Shaping a nanobody against ribonuclease VapC

The site on ribonuclease VapC posed a mixed chemical problem. Greasy leucines and a tryptophan lay among histidines, arginines and aspartates, so a binder had to cover nonpolar surface without stranding polar groups away from water. Every structure and binding effect described here was computed, and none was measured.

Target sequence: MRALLDVNVLIALLDAAHIHHRAAHHWLAQQSDGWATCPITVNGCLRILSQPGYPGALPIADIAGRLTDATDSRSHAFWPDSLDLLHNNSLDWTKVIGHRQITDVYLLALAVDHDGCFATFDRRIQHKVLHSAREEHLIMIPGR

Starting nanobody: EVQLVESGGGLVQAGGSLRLSCVASGIKLSNYMLAWYRQPPGNERDWVATIHYEQTGVADSVKGRFTVSRDNAKNTLYLQMNSLEPEDTATYYCWDMHDTIWGQGTLVTVSS

Predicted complex (target, then binder):
């Protein structure tokens, strides 16, 4: 399955000094189906890496250039913002119990819609929030 | 077509040094995230070092002993390995995030 990478995974990959760089890089190197981004993960990555408080922060244009280079590859797919969570027949809103889960629910749903998986360091949701999702659609990358 | 070709492996005594090379064709290395991995006999491939633009990262087990670098004019990635130990014995691979491609590997054997 192609993996939609959460913002925290993208950041870890793009920053060779990141504490989780080894874990993200090692995990991705074992995948045969490539990786994906979407508008939410691209925007999140740009915002975080450009923050003045980020160690070794770069100008936004430089970060955008680096992300452009990384995503200009045969192993990468861009997945447009194509879902309406409010009209998703598979979503069980009763299993969404915290506001911090909402973006992860969307990213999981987008990945399932593309027959892919959602890969993250921080598991905030269970796959059962979507009837169409199985365990293999939600991947927690070990941080170590 | 993208190809990665590793070279520079061989037999070396503990405490010795080797310099591995990975020559890329079909891509320009300057913009790509590239890594060295190693696979000890009977074990999984494990990350060794990454280079991305001017930034490098190395595994804790080789920190201070191994250095990753590149020569953009030669389209070549390097791994300088110093103070080699028997546990560094492995097949060393370069890997390209862009195409998710492995090289054929180069064998390093460190004898005591």

Residues are numbered sequentially along each chain, not by an antibody scheme. Each trial made one substitution in the baseline, meaning the best design up to that point.

Trial 1. Y53V, in CDR2, brought a decline in predicted affinity from the baseline. The binder's Tyr53 had rested against the target's Arg66 and hydrogen-bonded to its Asp69. Valine is short and cannot form a side-chain hydrogen bond, which may explain the loss, but the variant's placement was too uncertain to interpret. Tyrosine stayed.

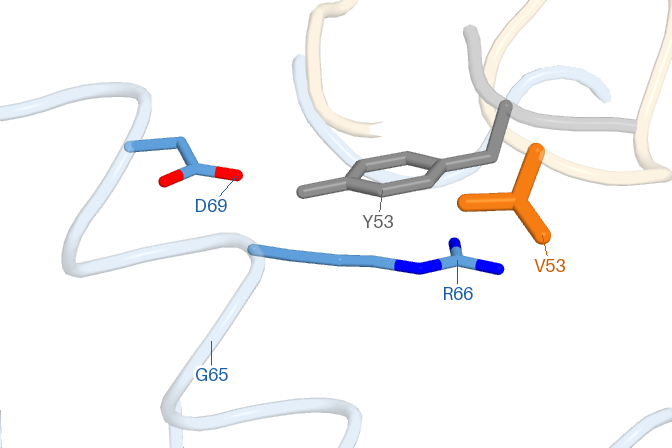
Y53V near the target's Gly65, Arg66 and Asp69, with the old side chain gray, the new one orange and target residues blue. These views use one predicted model apiece and draw its polar contacts as dashes; the text counts only contacts that most of the models share.

Trial 2. With N31K, in CDR1, predicted binding improved. Like the asparagine before it, the binder's Lys31 lay against the target's Asp69. A positive charge beside that carboxylate was plausibly helpful, although this model showed no salt bridge and a few contacts elsewhere disappeared. Lys31 joined the baseline.

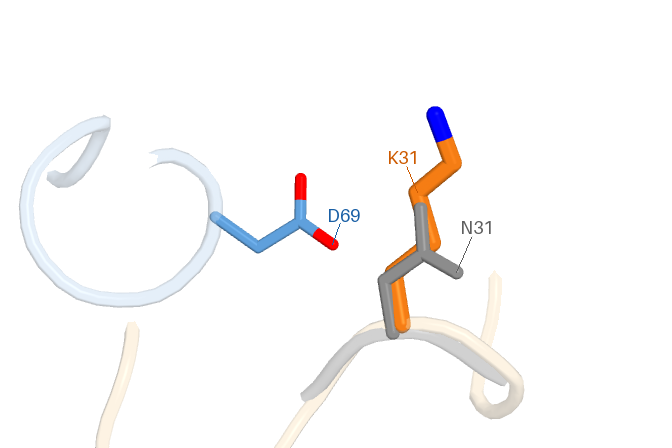
N31K beside the target's Asp69.

Trial 3. The predicted outcome of Q55F for engagement of the target was a large loss. In CDR2, Gln55 had nestled against the target's Asp15 and Ala16, hydrogen-bonding to the former and to the backbone of the latter. A bulky phenyl ring can supply neither bond, a likely cause, though no reliable bound arrangement emerged to confirm it. Glutamine was retained.

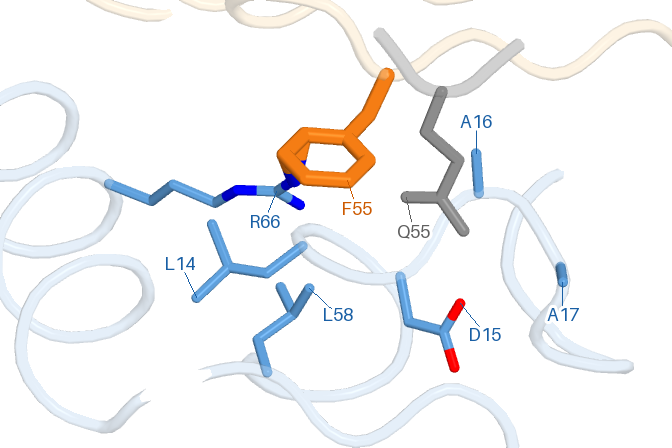
Q55F near the target's Asp15, Ala16 and Ala17.

Trial 4. When T100M was modeled, the complex was greatly stabilized. Thr100, in CDR3, had touched only the target's Ser75, whereas methionine also reached Leu28, Gln31 and Gly34. Its long, flexible side chain probably covered surface that threonine had left open. The binder's neighboring Met97 and His98 also gained backbone hydrogen bonds to Ser75. Met100 was carried forward.

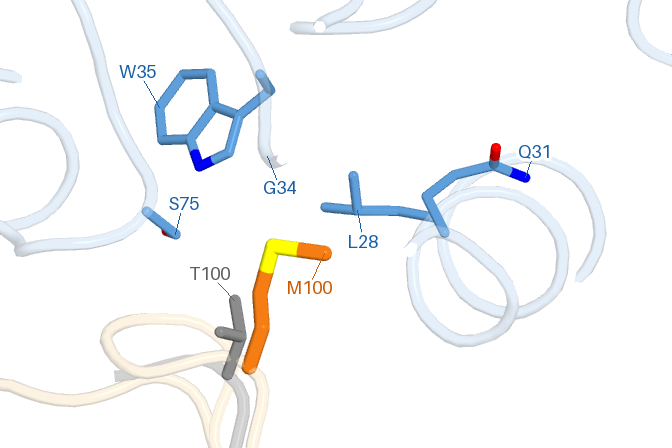
T100M among the target's Leu28, Gln31, Gly34 and Ser75.

Trial 5. For H52I, in CDR2, predicted affinity showed no real departure from the baseline. His52 had hydrogen-bonded to the backbone of the target's Leu14; isoleucine instead packed against Leu14, Asp15 and Ala16. Added packing may have offset the lost bond and the reduced contact made by the binder's Met33. Histidine remained.

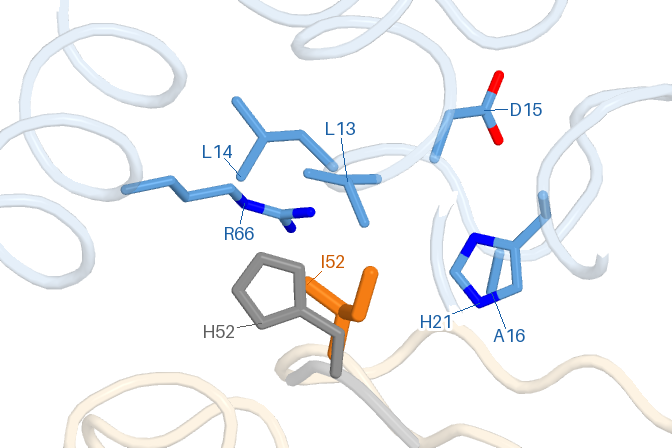
H52I beside the target's Leu14, Asp15 and Ala16.

Trial 6. With Y53H, predicted binding held steady. Histidine reproduced tyrosine's packing on the target's Arg66 and its hydrogen bond to Asp69. Nearby, the binder's Lys31 gained a salt bridge to Asp72 while its Glu54 lost one to Arg66. Together with the valine result, this suggested that position 53 suited a ring able to hydrogen-bond. The baseline kept Tyr53.

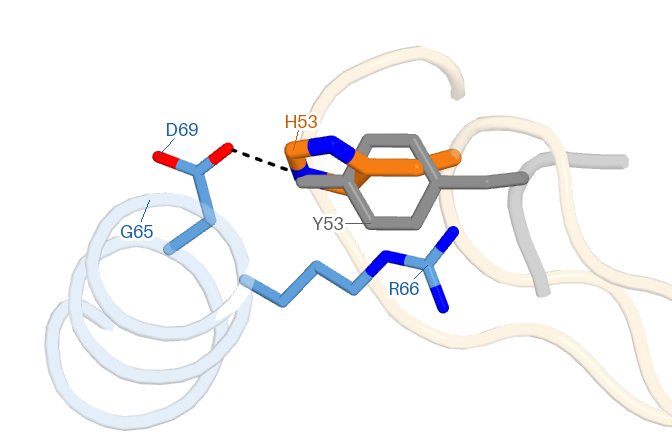
Y53H next to the target's Arg66 and Asp69.

Trial 7. The computed outcome of G57A for target engagement was essentially no change. Gly57, in CDR2, had only grazed the target's Ala16, and alanine's methyl group settled against it. The extra contact was apparently too small to matter, and glycine stayed.

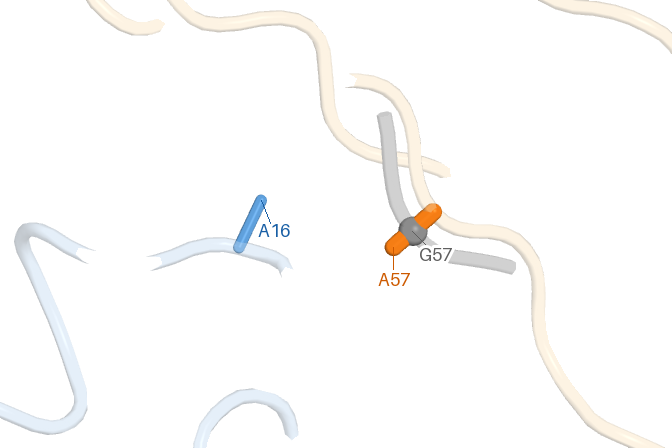
G57A beside the target's Ala16.

Trial 8. When M97L was modeled, the complex was stabilized. In CDR3, Met97 had contacted the target's Leu13, Leu28 and Trp35. Leucine kept Leu13, Trp35 and the backbone hydrogen bond to Ser75, but gave up Leu28. The contacts alone did not explain the gain; perhaps the less flexible leucine paid a smaller price for settling into this hydrophobic patch. Leu97 entered the baseline.

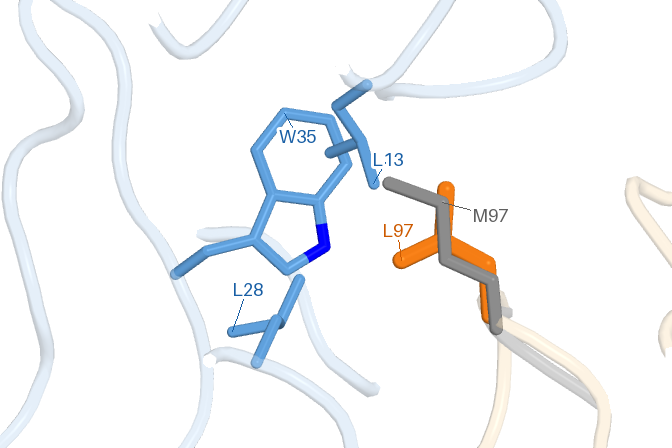
M97L among the target's Leu13, Leu28 and Trp35.

Trial 9. L97Y led to a decline in predicted affinity. Tyrosine still touched the target's Trp35 but exchanged Leu13 for Ala70, and the binder's Met33 lost contact with Leu14 and His21. The larger ring may have fitted poorly and disturbed the adjacent packing. Leucine was kept.

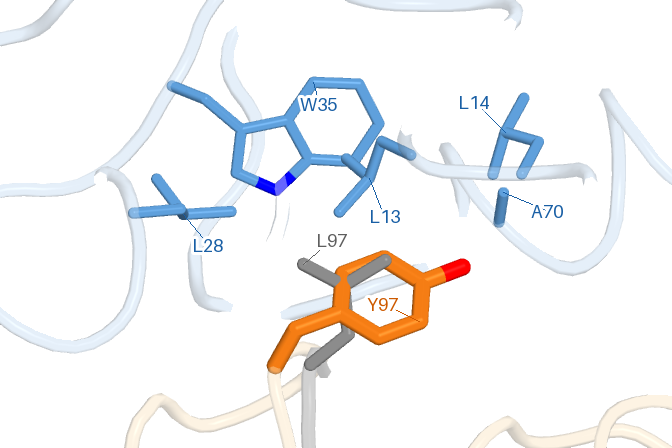
L97Y with the target's Leu13, Trp35 and Ala70.

Trial 10. With M33I, in CDR1, predicted binding deteriorated. Met33 had packed against the target's Leu13, Leu14 and His21, whereas isoleucine merely brushed Leu13, Leu14 and His25. The binder's framework Tyr37 also lost its hold on His26. Both side chains are hydrophobic, so methionine's longer reach was the likely difference. Met33 stayed.

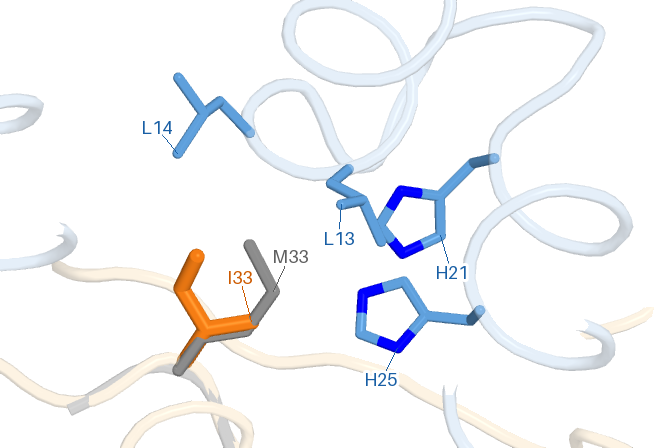
M33I facing the target's Leu13, Leu14, His21 and His25.

Trial 11. H52I, now tested alongside Leu97, again made no appreciable change to predicted engagement. Isoleucine traded the hydrogen bond to the target's Leu14 backbone for packing on Leu14 and Ala16. Elsewhere, the binder's Lys31 and Tyr32 gained polar contacts with Asp72, while its Glu54 lost the salt bridge to Arg66. These exchanges seemed to balance, and His52 was retained.

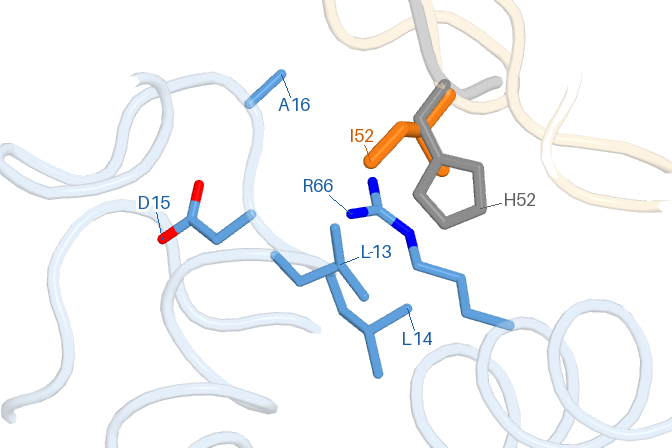
H52I near the target's Leu14, Ala16 and Arg66.

Trial 12. When T50D was modeled, the complex was strongly destabilized. Thr50, in CDR2, had packed on the target's Ala16 and His21 and hydrogen-bonded to His21. Aspartate bonded to both His21 and His25, but lost Ala16, and the binder's Met33 came away from Leu13 and Leu14. Stripping water from a carboxylate so near nonpolar surface probably cost more than the added bond returned. Threonine remained.

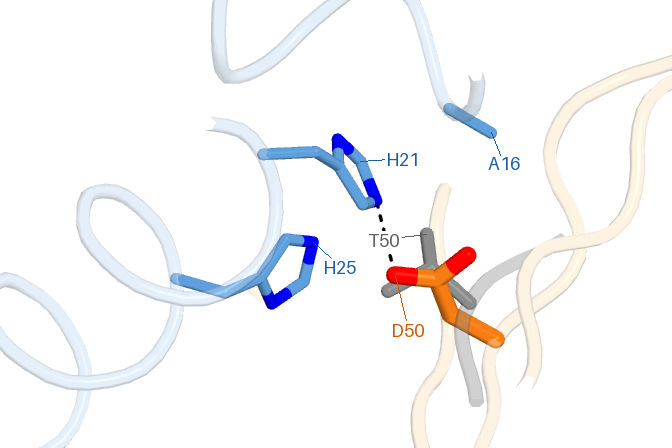
T50D with the target's Ala16, His21 and His25.

Trial 13. T50V lowered predicted affinity relative to the baseline. Valine resembles threonine in shape, with a methyl replacing the hydroxyl. It still leaned on the target's His21 but lost the hydrogen bond and the Ala16 contact. With the aspartate result, this suggested a need for a small, polar, uncharged group. Thr50 was kept.

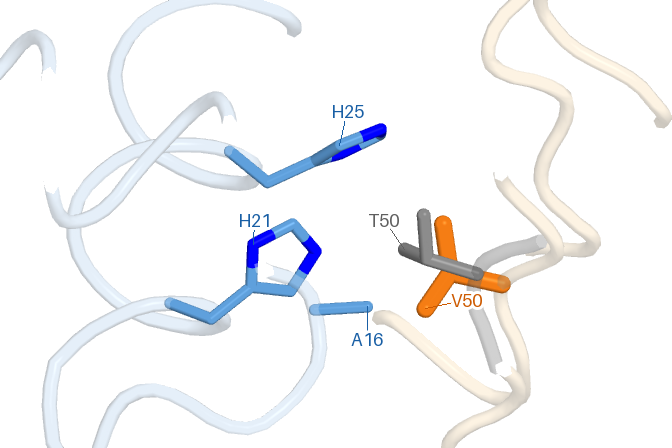
T50V near the target's Ala16 and His21.

Trial 14. With L97I, predicted binding weakened. Isoleucine touched the target's Leu13 and Leu28 but no longer Trp35. Since the two residues are isomers, the position of the branch probably mattered. Leucine and methionine had each bridged Leu13 and Trp35, whereas tyrosine and isoleucine each missed one. Leu97 stayed.

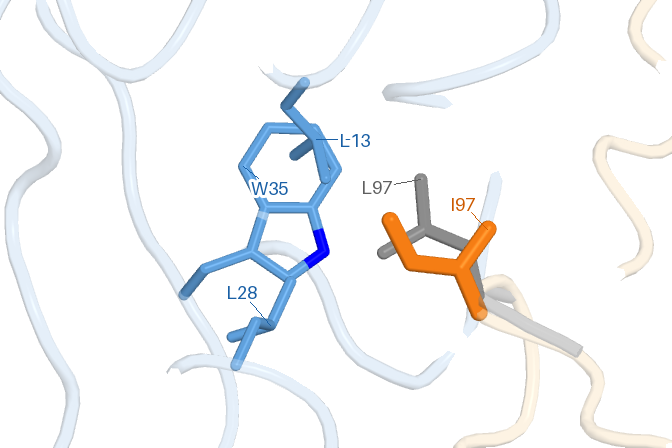
L97I among the target's Leu13, Leu28 and Trp35.

Trial 15. The predicted outcome of W95A for engagement was a loss. Trp95, in CDR3, had lain against the target's helical His25 and Ala29, while alanine made no lasting contact. The binder's Tyr37 also lost its hydrogen bonds to the backbone of His25 and His26, and new framework contacts with His26 and Gln30 did not compensate. The broad indole probably helped seat the binder on this helix, and it was retained.

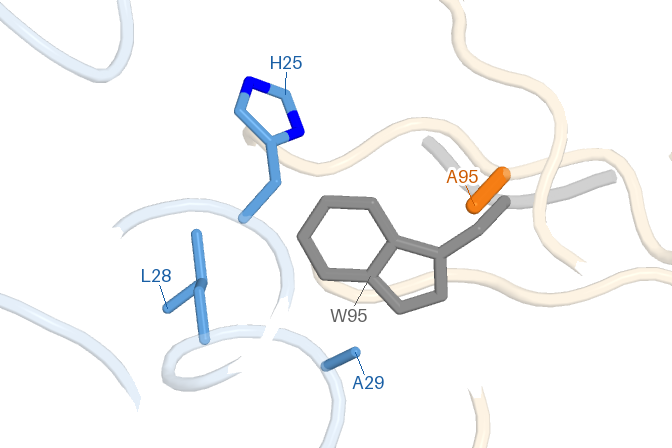
W95A facing the target's His25, Leu28 and Ala29.

The best design was the baseline reached in trial 8, carrying N31K, M97L and T100M. It was predicted to bind far better than the starting nanobody, with a confidently modeled interface in which Lys31 formed a salt bridge to the target's Asp69.

Final nanobody: EVQLVESGGGLVQAGGSLRLSCVASGIKLSKYMLAWYRQPPGNERDWVATIHYEQTGVADSVKGRFTVSRDNAKNTLYLQMNSLEPEDTATYYCWDLHDMIWGQGTLVTVSS

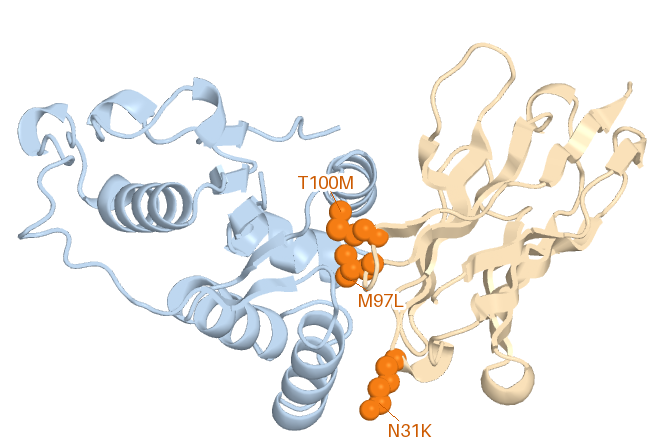
The whole final complex, with the target pale blue, the binder pale orange and the side chains that differ from the start shown as orange spheres.

Against this target, the predictions favored well-fitted hydrophobic side chains at the heart of the interface. The binder's Met33 reached the target's Leu13 and Leu14, Leu97 spanned Leu13 and Trp35, Met100 extended to Leu28, and Trp95 covered His25 and Ala29. Framework residues Tyr37, Asp46 and Trp47 also contacted the target's helix around His21 to His26, though they were never varied.

Around that core, the predictions favored matched polar groups on the binder: lysine at 31 and a hydrogen-bonding ring at 53 for the target's Asp69, a neutral hydroxyl at 50 for His21, and glutamine at 55 for Asp15 and Ala16. Positions 52 and 57 tolerated the alternatives tried. The changes to avoid were a negative charge at 50, nonpolar replacements at 50, 53 or 55, isoleucine at 33 or 97, tyrosine at 97, and removal of the ring at 95.